The target is large ribosomal subunit protein uL10 from Candidatus Bipolaricaulota, or possibly one domain of it.

Target sequence: MPRQEKVAAVEDLRERLSRARAVVIVDYRGLSGPDVTALRRFVRKQGVELRVVKNTLTRIAASEAGLKGFPTNLTGTNALLMGEGDPAVPFRVARECARRYPQLKVKAGVFDDLPVSAEEADWYATLPTREELLGRLAGALAGPIRGLAVALSGVTRKFAVALSEVQKKKGAEG

Starting binder sequence: NLEREIRRIKEELLELRFYILVYLYLYVKHNGNGEGSRRAREEIRRAIREVIREMREVEREEQ

The two are predicted to dock like this:
């Protein structure tokens, strides 16, 4: 029978995870106590909560929260960066934390309910604002990139990019 | 050279496709709650996974 303290800890974490729009899992080994305190203060200013967690309790809490894409194989030392606002924010914040403290490693995350590997985290951290994306799209359509893509594909559509993908895969002997 | 420029264009278009799909996913999830929304989200999820797979292959070839 689990102790009342473990039950309460799981329920508290479950409630926090159920409200989260994104969760980033980080390894914080090598950071001093003052470093962790400074990080906690920094992420709070960005609307993100940093919480050091026990892996077994976190697995239970994530399962009970119905958090799809949360990794089931947590190992080692973990903390969670959790946010309720824009789901890109915890990823941006995690990237900045890792820049300030290189010992901090991003291990995985969940963007809304999409699973995110450590290698993919930077893609979500660099997600442009809507205005920035529209500007990039306008530039790509107006510039030499559009002209060359049209020449190769004949039509400027997302599916023309998919055809280029197939072509490159056939050319790779690996 | 031309091959390098074509590769650069493919990478930029792939990156843009990823960003558009993520925003589309968020939009559909925020603005729908029926079976149609669920099916659309599943399709977008698959498209995101395929874009990520393609990005990994491009990165591997760059080594």
């Amino acid at each position: 029978m689990p102790r009342q303290e473990k039950v309460a800890a799981v329920e508290d974490l479950r409630e926090r995870l159920s409200r989260a729009r994104a969760v980033v899992i980080v390894d914080y080994r090598g950071l001093s106590g003052p470093d962790v305190t400074a990080l906690r203060r920094f992420v709070r200013k960005q609307g993100v909560e940093l919480r050091v967690v026990k892996n077994t309790l976190t697995r239970i809490a994530a399962s009970e929260a119905g958090l799809k894409g949360f990794p089931t194989n947590l190992t080692g030392t973990n903390a969670l960066l959790m946010g309720e606002g824009d789901p890109a924010v915890p990823f941006r914040v995690a990237r900045e934390c890792a820049r300030r403290y290189p010992q901090l490693k991003v291990k995985a995350g969940v963007f809304d309910d999409l699973p995110v590997s450590a290698e993919e985290a930077d893609w979500y951290a660099t997600l442009p604002t809507r205005e920035e994306l529209l500007g990039r799209l306008a530039g790509a359509l107006a510039g030499p990139i559009r002209g060359l893509a049209v020449a190769l594909s004949g039509v400027t559509r997302k599916f023309a990019v998919a055809l280029s993908e197939v072509q490159k895969k056939k050319g790779a002997e690996g | 050279n031309l091959e390098r420029e074509i590769r650069r264009i493919k990478e930029e278009l792939l990156e843009l496709r990823f960003y558009i799909l993520v925003y589309l996913y968020l939009y559909v999830k925020h603005n729908g709650n029926g079976e149609g929304s669920r099916r659309a989200r599943e399709e977008i999820r698959r498209a995101i996974r395929e874009v990520i797979r393609e990005m990994r292959e491009v990165e591997r070839e760059e080594q």

Every structure and every verdict on binding here comes from computation rather than experiment.

Q: What happens on swapping the binder's phenylalanine 18 to isoleucine, lysine 29 to alanine, glutamate 54 to lysine and methionine 55 to histidine?

A: Phe18 rests on target Trp123 and Tyr124, Lys29 forms salt bridges with target Asp112 and Asp113, Met55 touches target Trp123, and Glu54 has no stable partner. The variant ranks far worse, with no reliable placement. Losing aromatic packing and salt bridges together may explain it.

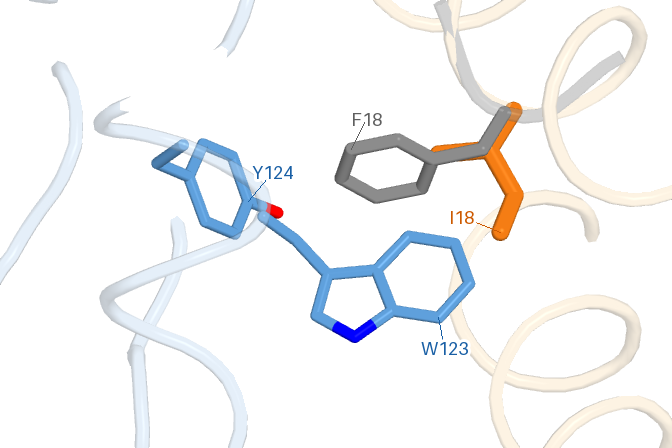
Phenylalanine 18 to isoleucine, overlaid on the earlier pose by target Trp123 and Tyr124, with the old side chain gray, the new one orange and target residues blue. Only one of the repeated predictions is pictured each time, with dashes for its possible hydrogen bonds; the text goes by what most predictions agree on, which may be fewer bonds.

Q: What about glutamate 5 to leucine, leucine 16 to methionine, tyrosine 25 to alanine and glutamate 54 to tyrosine?

A: Leu16 meets target Leu137, while Tyr25 hydrogen-bonds to target Asp113 and lies against Leu114. Neither glutamate holds a contact. This step is predicted to be deleterious, and its pose is uncertain. Alanine can supply neither the tyrosine's hydroxyl nor its ring, a plausible cost.

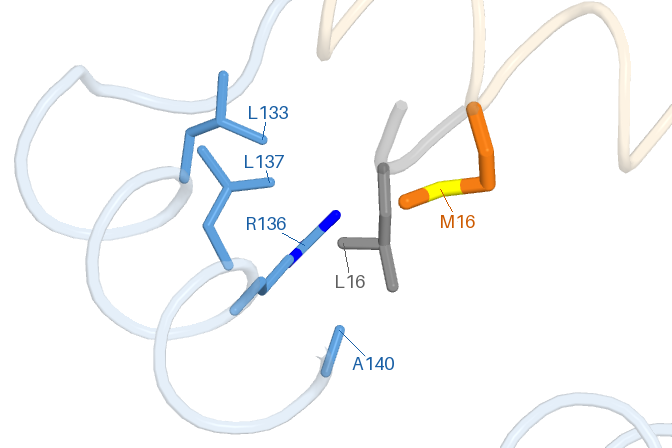
Leucine 16 to methionine near target Leu133, Arg136, Leu137 and Ala140.

Q: How does phenylalanine 18 to isoleucine fare alongside glutamate 57 to asparagine?

A: Of the old residues, only Phe18 engages the target, at Trp123 and Tyr124. A large reduction in affinity is expected, again without a dependable pose. The ring is the likelier loss, since branched isoleucine offers no flat face to those aromatics.

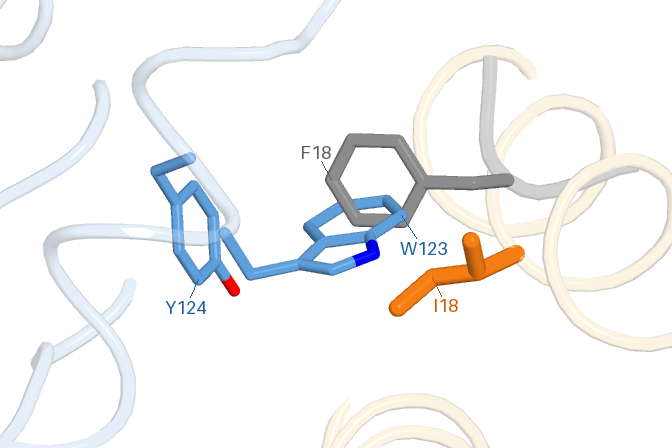
Phenylalanine 18 to isoleucine beside target Trp123 and Tyr124.

Q: What comes of lysine 10 to arginine with isoleucine 52 to leucine?

A: Lys10 grazes target Ser164, and Ile52 sits against target Glu120. The pair ranks better and becomes the current lead. The binder shifts, and Leu52 reaches target Trp123 as well as Glu120, while Arg10 has no lasting contact. Leucine branches farther from the backbone, which may suit both the helix and the tryptophan.

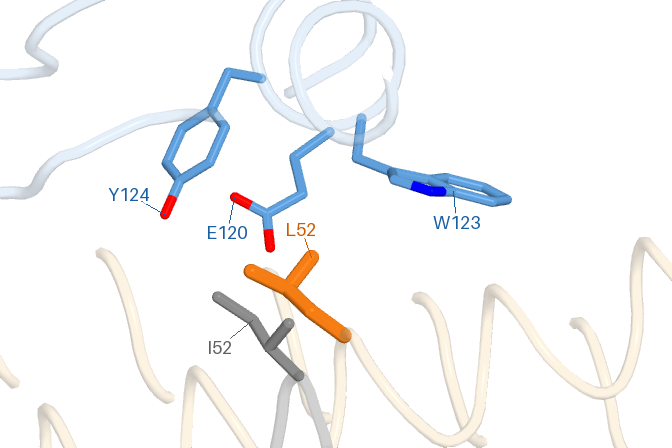
Isoleucine 52 to leucine near target Glu120, Trp123 and Tyr124.

Q: What if leucine 16 goes to isoleucine, phenylalanine 18 to leucine and isoleucine 20 to aspartate?

A: The old residues touch target Arg136, the Trp123 and Tyr124 pair, and Leu137, respectively. This variant ranks far below the current lead and cannot be placed with confidence. Removing the ring at 18 and putting a charge beside a target leucine could both contribute.

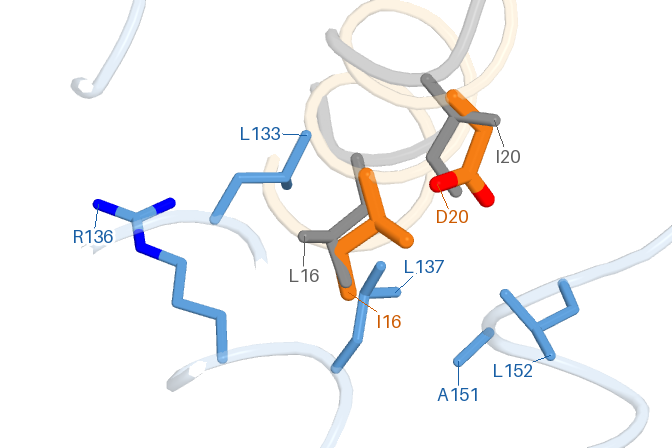
Isoleucine 20 to aspartate and leucine 16 to isoleucine, overlaid on the earlier pose near target Leu133, Arg136 and Leu137.

Q: How do leucine 13 to threonine and tyrosine 19 to phenylalanine compare?

A: Leu13 contacts target Ala151, and Tyr19 nestles against target Leu127, Pro128 and Leu133. The step is expected to enhance affinity, and both swaps carry forward. Phe19 keeps those partners and adds target Thr126, while Thr13 has no steady one here. This largely nonpolar patch may prefer a ring without a hydroxyl.

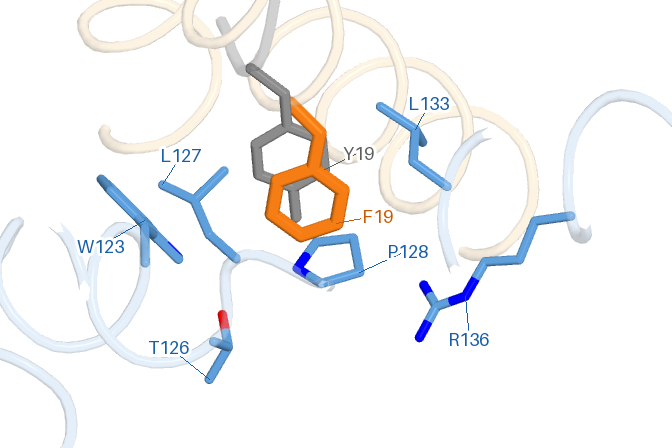
Tyrosine 19 to phenylalanine among target Thr126, Leu127, Pro128 and Leu133.

Q: What follows from phenylalanine 19 to asparagine, leucine 21 to phenylalanine, leucine 24 to valine and tyrosine 25 to isoleucine?

A: Phe19 occupies that patch, Leu21 brushes target Val155, Leu24 meets target Phe159, and Tyr25 hydrogen-bonds to target Asp113 beside Leu114. The combination is predicted to be strongly deleterious. Asn19 loses target Thr126, positions 21 and 24 disengage, and Ile25 moves to target Phe111 and Asp112. Binder Lys29 also gives up a salt bridge and nears the like charge of target Arg21. A polar amide among leucines is one of several probable costs.

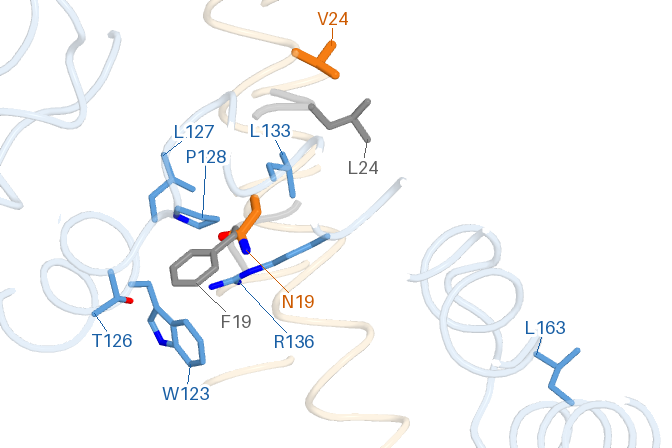
Phenylalanine 19 to asparagine and leucine 24 to valine, with target Leu127, Pro128, Leu133 and Leu163.

Q: And glutamate 43 to leucine, arginine 45 to lysine and arginine 56 to tyrosine?

A: Glu43 skims target Lys158. Arg45 pairs with target Asp113 and touches Leu114, while Arg56 pairs with target Glu120 and touches Trp123. These swaps are expected to reduce affinity. Lys45 keeps only target Leu114, Tyr56 disengages, and Leu43 grazes target Val161. The lost salt bridges probably outweigh new packing by binder Thr13 and Leu16.

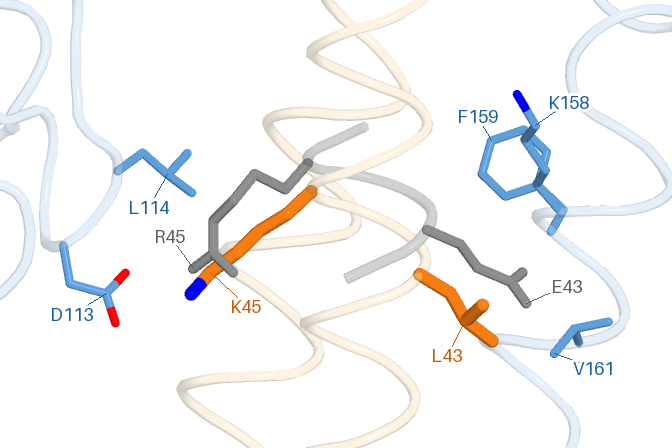
Arginine 45 to lysine and glutamate 43 to leucine, with target Asp113, Leu114, Lys158 and Val161.

Q: Where do tyrosine 23 to glutamine, glutamate 43 to arginine and arginine 56 to lysine leave the design?

A: Tyr23 lies against target Leu127, Arg130 and Leu133 and hydrogen-bonds to the Pro128 backbone. Glu43 still skims target Lys158, and Arg56 meets target Glu120 and Trp123. The step is predicted to be neutral and is set aside. Gln23 keeps the hydrogen bond but loses target Leu127, Lys56 keeps the salt bridge and adds target Glu119, and Arg43 is unengaged. Preserving both polar links may explain the tie.

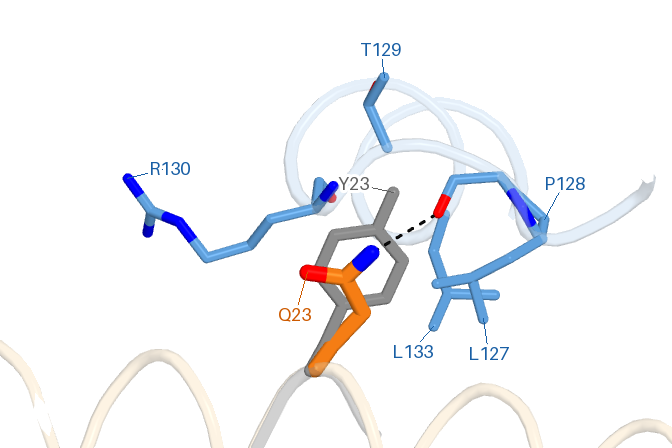
Tyrosine 23 to glutamine, with the old binder overlaid on the new pose by target Leu127, Pro128, Arg130 and Leu133.

Q: What does arginine 56 to lysine do with isoleucine 20 to threonine, asparagine 31 to methionine and glutamate 54 to glutamine?

A: Arg56 meets target Glu120 and Trp123, Ile20 lightly touches target Leu133 and Leu137, Asn31 hydrogen-bonds to target Lys170, and Glu54 is free. Predicted to be beneficial, this set becomes the current lead. Lys56 again adds target Glu119, Met31 rests on target Lys170, and contacts at 20 and 54 are unchanged. A flexible cation seems suited to the adjacent glutamates, though no swap earns sole credit.

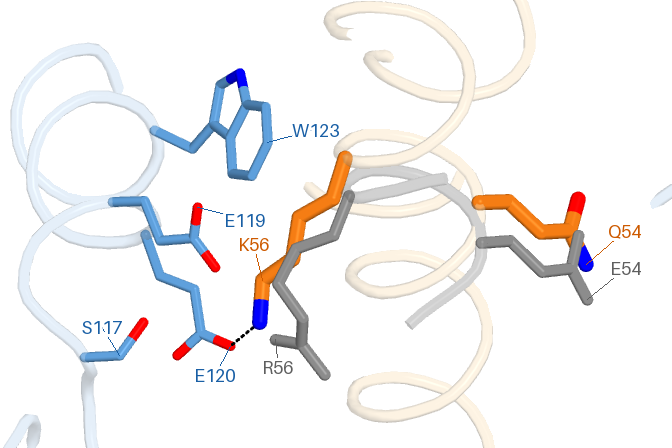
Arginine 56 to lysine and glutamate 54 to glutamine near target Glu119, Glu120 and Trp123.

Q: What is the effect of leucine 26 to alanine with glutamate 43 to aspartate?

A: Leu26 fits against target Pro87, Phe111 and Asp112, while Glu43 now has no regular partner. The variant ranks worse. Ala26 only brushes target Arg21 and Asp112, Asp43 stays free, and binder Lys29 loses its salt bridge to target Asp113. A methyl group is probably too small for this spot.

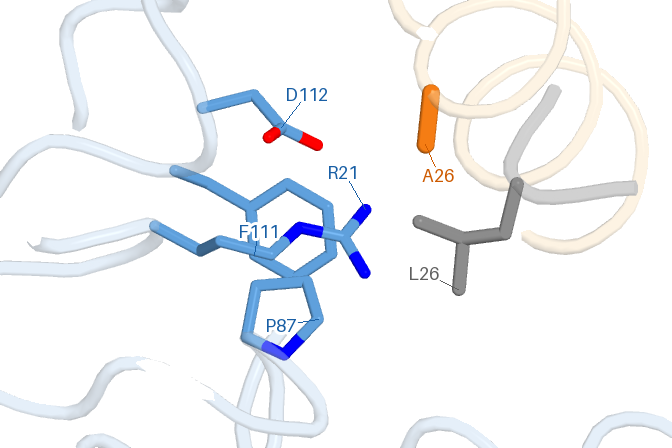
Leucine 26 to alanine beside target Arg21, Pro87, Phe111 and Asp112.

Q: How about arginine 17 to valine and isoleucine 48 to phenylalanine?

A: Both make only glancing contact, Arg17 with target Ala151 and Ile48 with target Leu114 and Tyr124. Affinity is expected to fall sharply. Val17 disengages and Phe48 presses on target Leu114, while the binder moves, pulling Leu26 off target Pro87 and Lys56 off target Glu119. The ring may be too bulky, and valine may weaken the helix.

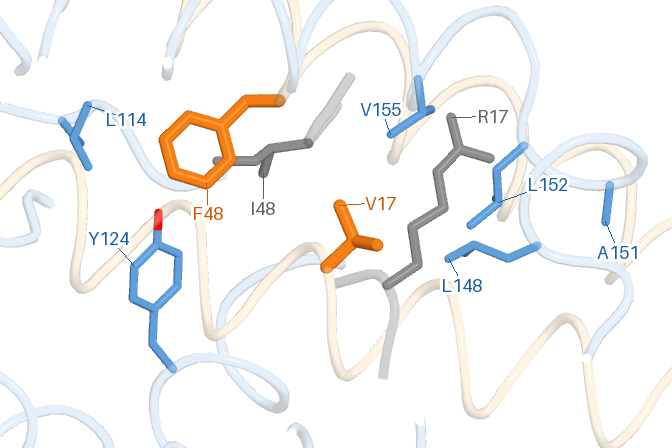
Isoleucine 48 to phenylalanine and arginine 17 to valine, with target Leu114, Tyr124 and Ala151.

Q: What results from tyrosine 23 to leucine, glycine 36 to aspartate, alanine 40 to methionine and lysine 56 to glutamate?

A: Tyr23 hydrogen-bonds to the target backbone at Pro128 and Arg130, and Lys56 pairs with target Glu120. Gly36 grazes target Ala162, Glu165 and Val166, and Ala40 touches that same Ala162. The step ranks far worse. In a shifted pose, Leu23 meets target Leu133, Leu134 and Leu137 without hydrogen bonds, Glu56 just reaches target Trp123, and positions 36 and 40 disengage. Repulsion from the target's glutamates likely compounds the lost bonds.

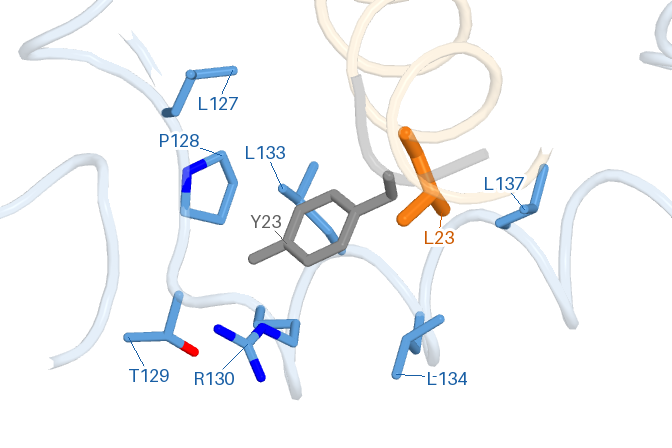
Tyrosine 23 to leucine near target Pro128, Arg130, Leu133, Leu134 and Leu137.

Q: What happens with phenylalanine 19 to tyrosine and tyrosine 27 to aspartate?

A: Phe19 contacts target Thr126, Leu127, Pro128 and Leu133, while Tyr27 holds nothing steadily. The pair ranks about level with the current lead, which stays. The pose moves, Asp27 forms a salt bridge with target Arg130, and Tyr19 loses target Thr126. Gain and loss may cancel.

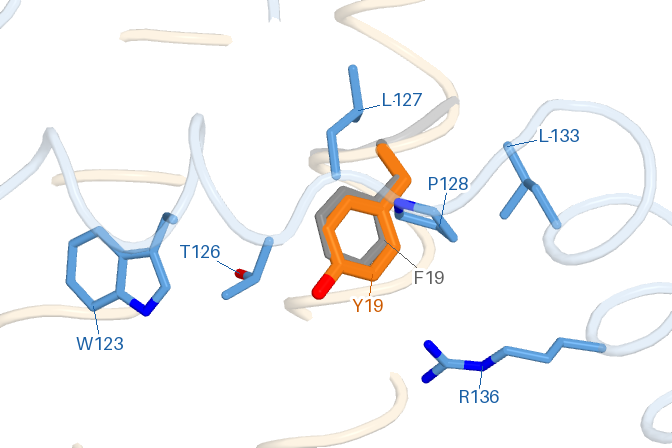
Phenylalanine 19 to tyrosine among target Thr126, Leu127, Pro128 and Leu133.

Q: What if tyrosine 27 to aspartate comes with valine 22 to isoleucine and glutamate 59 to lysine?

A: Tyr27 is unengaged, Val22 touches target Phe111 and Leu127, and Glu59 lies on target Trp123. Enhanced affinity is expected, and all three swaps join the current lead. Asp27 again pairs with target Arg130, Ile22 adds target Tyr124, Lys59 stays on the tryptophan, and binder Tyr23 gains target Thr129. Fuller nonpolar packing and better charge matching may both help.

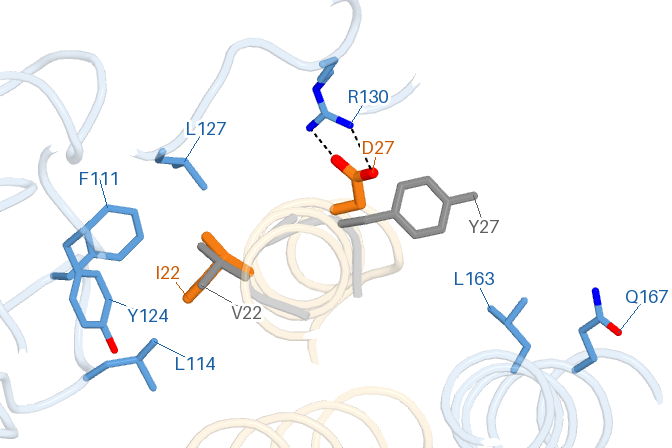
Valine 22 to isoleucine and tyrosine 27 to aspartate, with target Phe111, Tyr124, Leu127 and Arg130.

Q: How do phenylalanine 19 to tryptophan, lysine 29 to histidine, glutamate 35 to aspartate and leucine 52 to histidine fare?

A: Phe19 sits in its patch, Lys29 pairs with target Asp112, Glu35 skims target Lys169, and Leu52 meets target Glu120 and Trp123. The prediction is strongly deleterious. Trp19 trades target Thr126 for Arg136, His29 loses the salt bridge, and Asp35 disengages. His52 gains a hydrogen bond to target Tyr124, which apparently cannot offset the lost charge pair or possible crowding at 19.

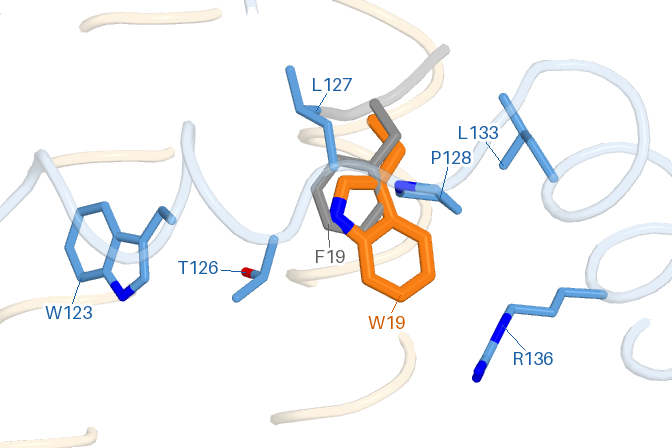
Phenylalanine 19 to tryptophan near target Thr126, Leu127, Pro128, Leu133 and Arg136.

Q: What about aspartate 27 to asparagine with leucine 52 to glycine?

A: Asp27 pairs with target Arg130, and Leu52 covers target Glu120 and Trp123. This step is expected to reduce affinity. Asn27 retains only a hydrogen bond to the arginine, Gly52 hardly reaches the tryptophan, and binder Tyr23 loses target Thr129. Besides removing packing, glycine probably loosens the helix.

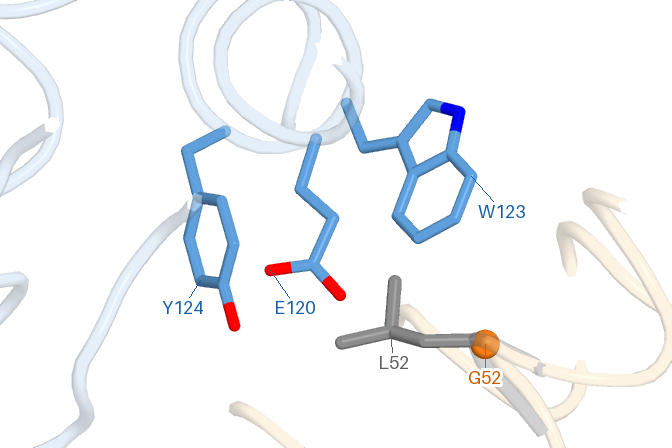
Leucine 52 to glycine beside target Glu120, Trp123 and Tyr124.

Q: What comes of leucine 24 to methionine and isoleucine 44 to leucine?

A: Neither old residue keeps a contact in the current lead. The swaps are predicted to be neutral and are not kept. Both new side chains stay unengaged, which may explain the tie, although binder Arg60 gains a salt bridge with target Glu119.

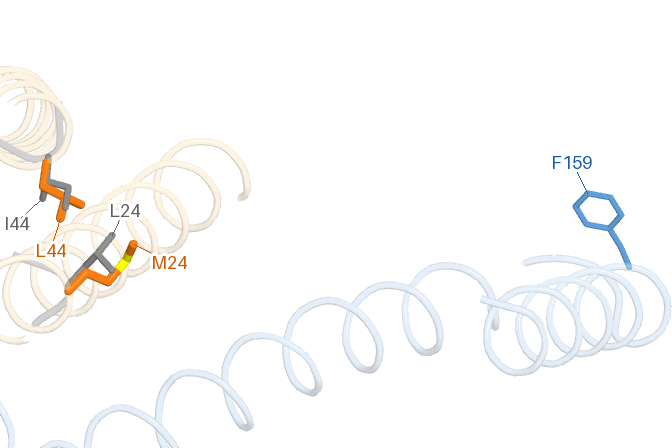
Leucine 24 to methionine and isoleucine 44 to leucine, with target Phe159.

Q: Which design ranks best overall?

A: It is the one completed by the swaps to Ile22, Asp27 and Lys59, and it also carries Arg10, Thr13, Phe19, Thr20, Met31, Leu52, Gln54 and Lys56. It ranks far better than the start, with a confidently predicted interface.

Final binder sequence: NLEREIRRIREETLELRFFTLIYLYLDVKHMGNGEGSRRAREEIRRAIREVLRQMKEVKREEQ

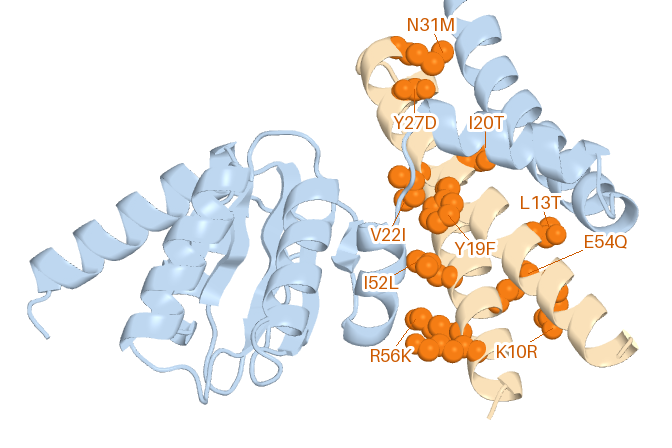
The final complex, with the target pale blue, the binder pale orange and side chains that differ from the start as orange spheres.

Q: What does this target want from a binder?

A: The predictions favor a nonpolar core on the binder's first helix: Phe18 against target Trp123 and Tyr124, Phe19 against target Leu127, Pro128 and Leu133, and Ile22 and Leu26 against target Phe111. Binder Leu16 extends it to target Leu137. Position 23 seems to need a hydrogen-bond donor for the target's Pro128 backbone, and Tyr25 supplies another for target Asp113. On the second helix, Leu52, Met55, Lys56 and Lys59 surround target Trp123.

Around that core, they favor matched charges: binder Lys29, Arg45 and Lys56 opposite target Asp112, Asp113 and Glu120, and binder Asp27 opposite target Arg130.

They disfavor losing the ring at 18 or 25, asparagine or tryptophan at 19, tiny residues at 26 or 52, extra bulk at 48, and acids at 20 or 56. Because every step combines swaps, these preferences for individual positions remain inferences.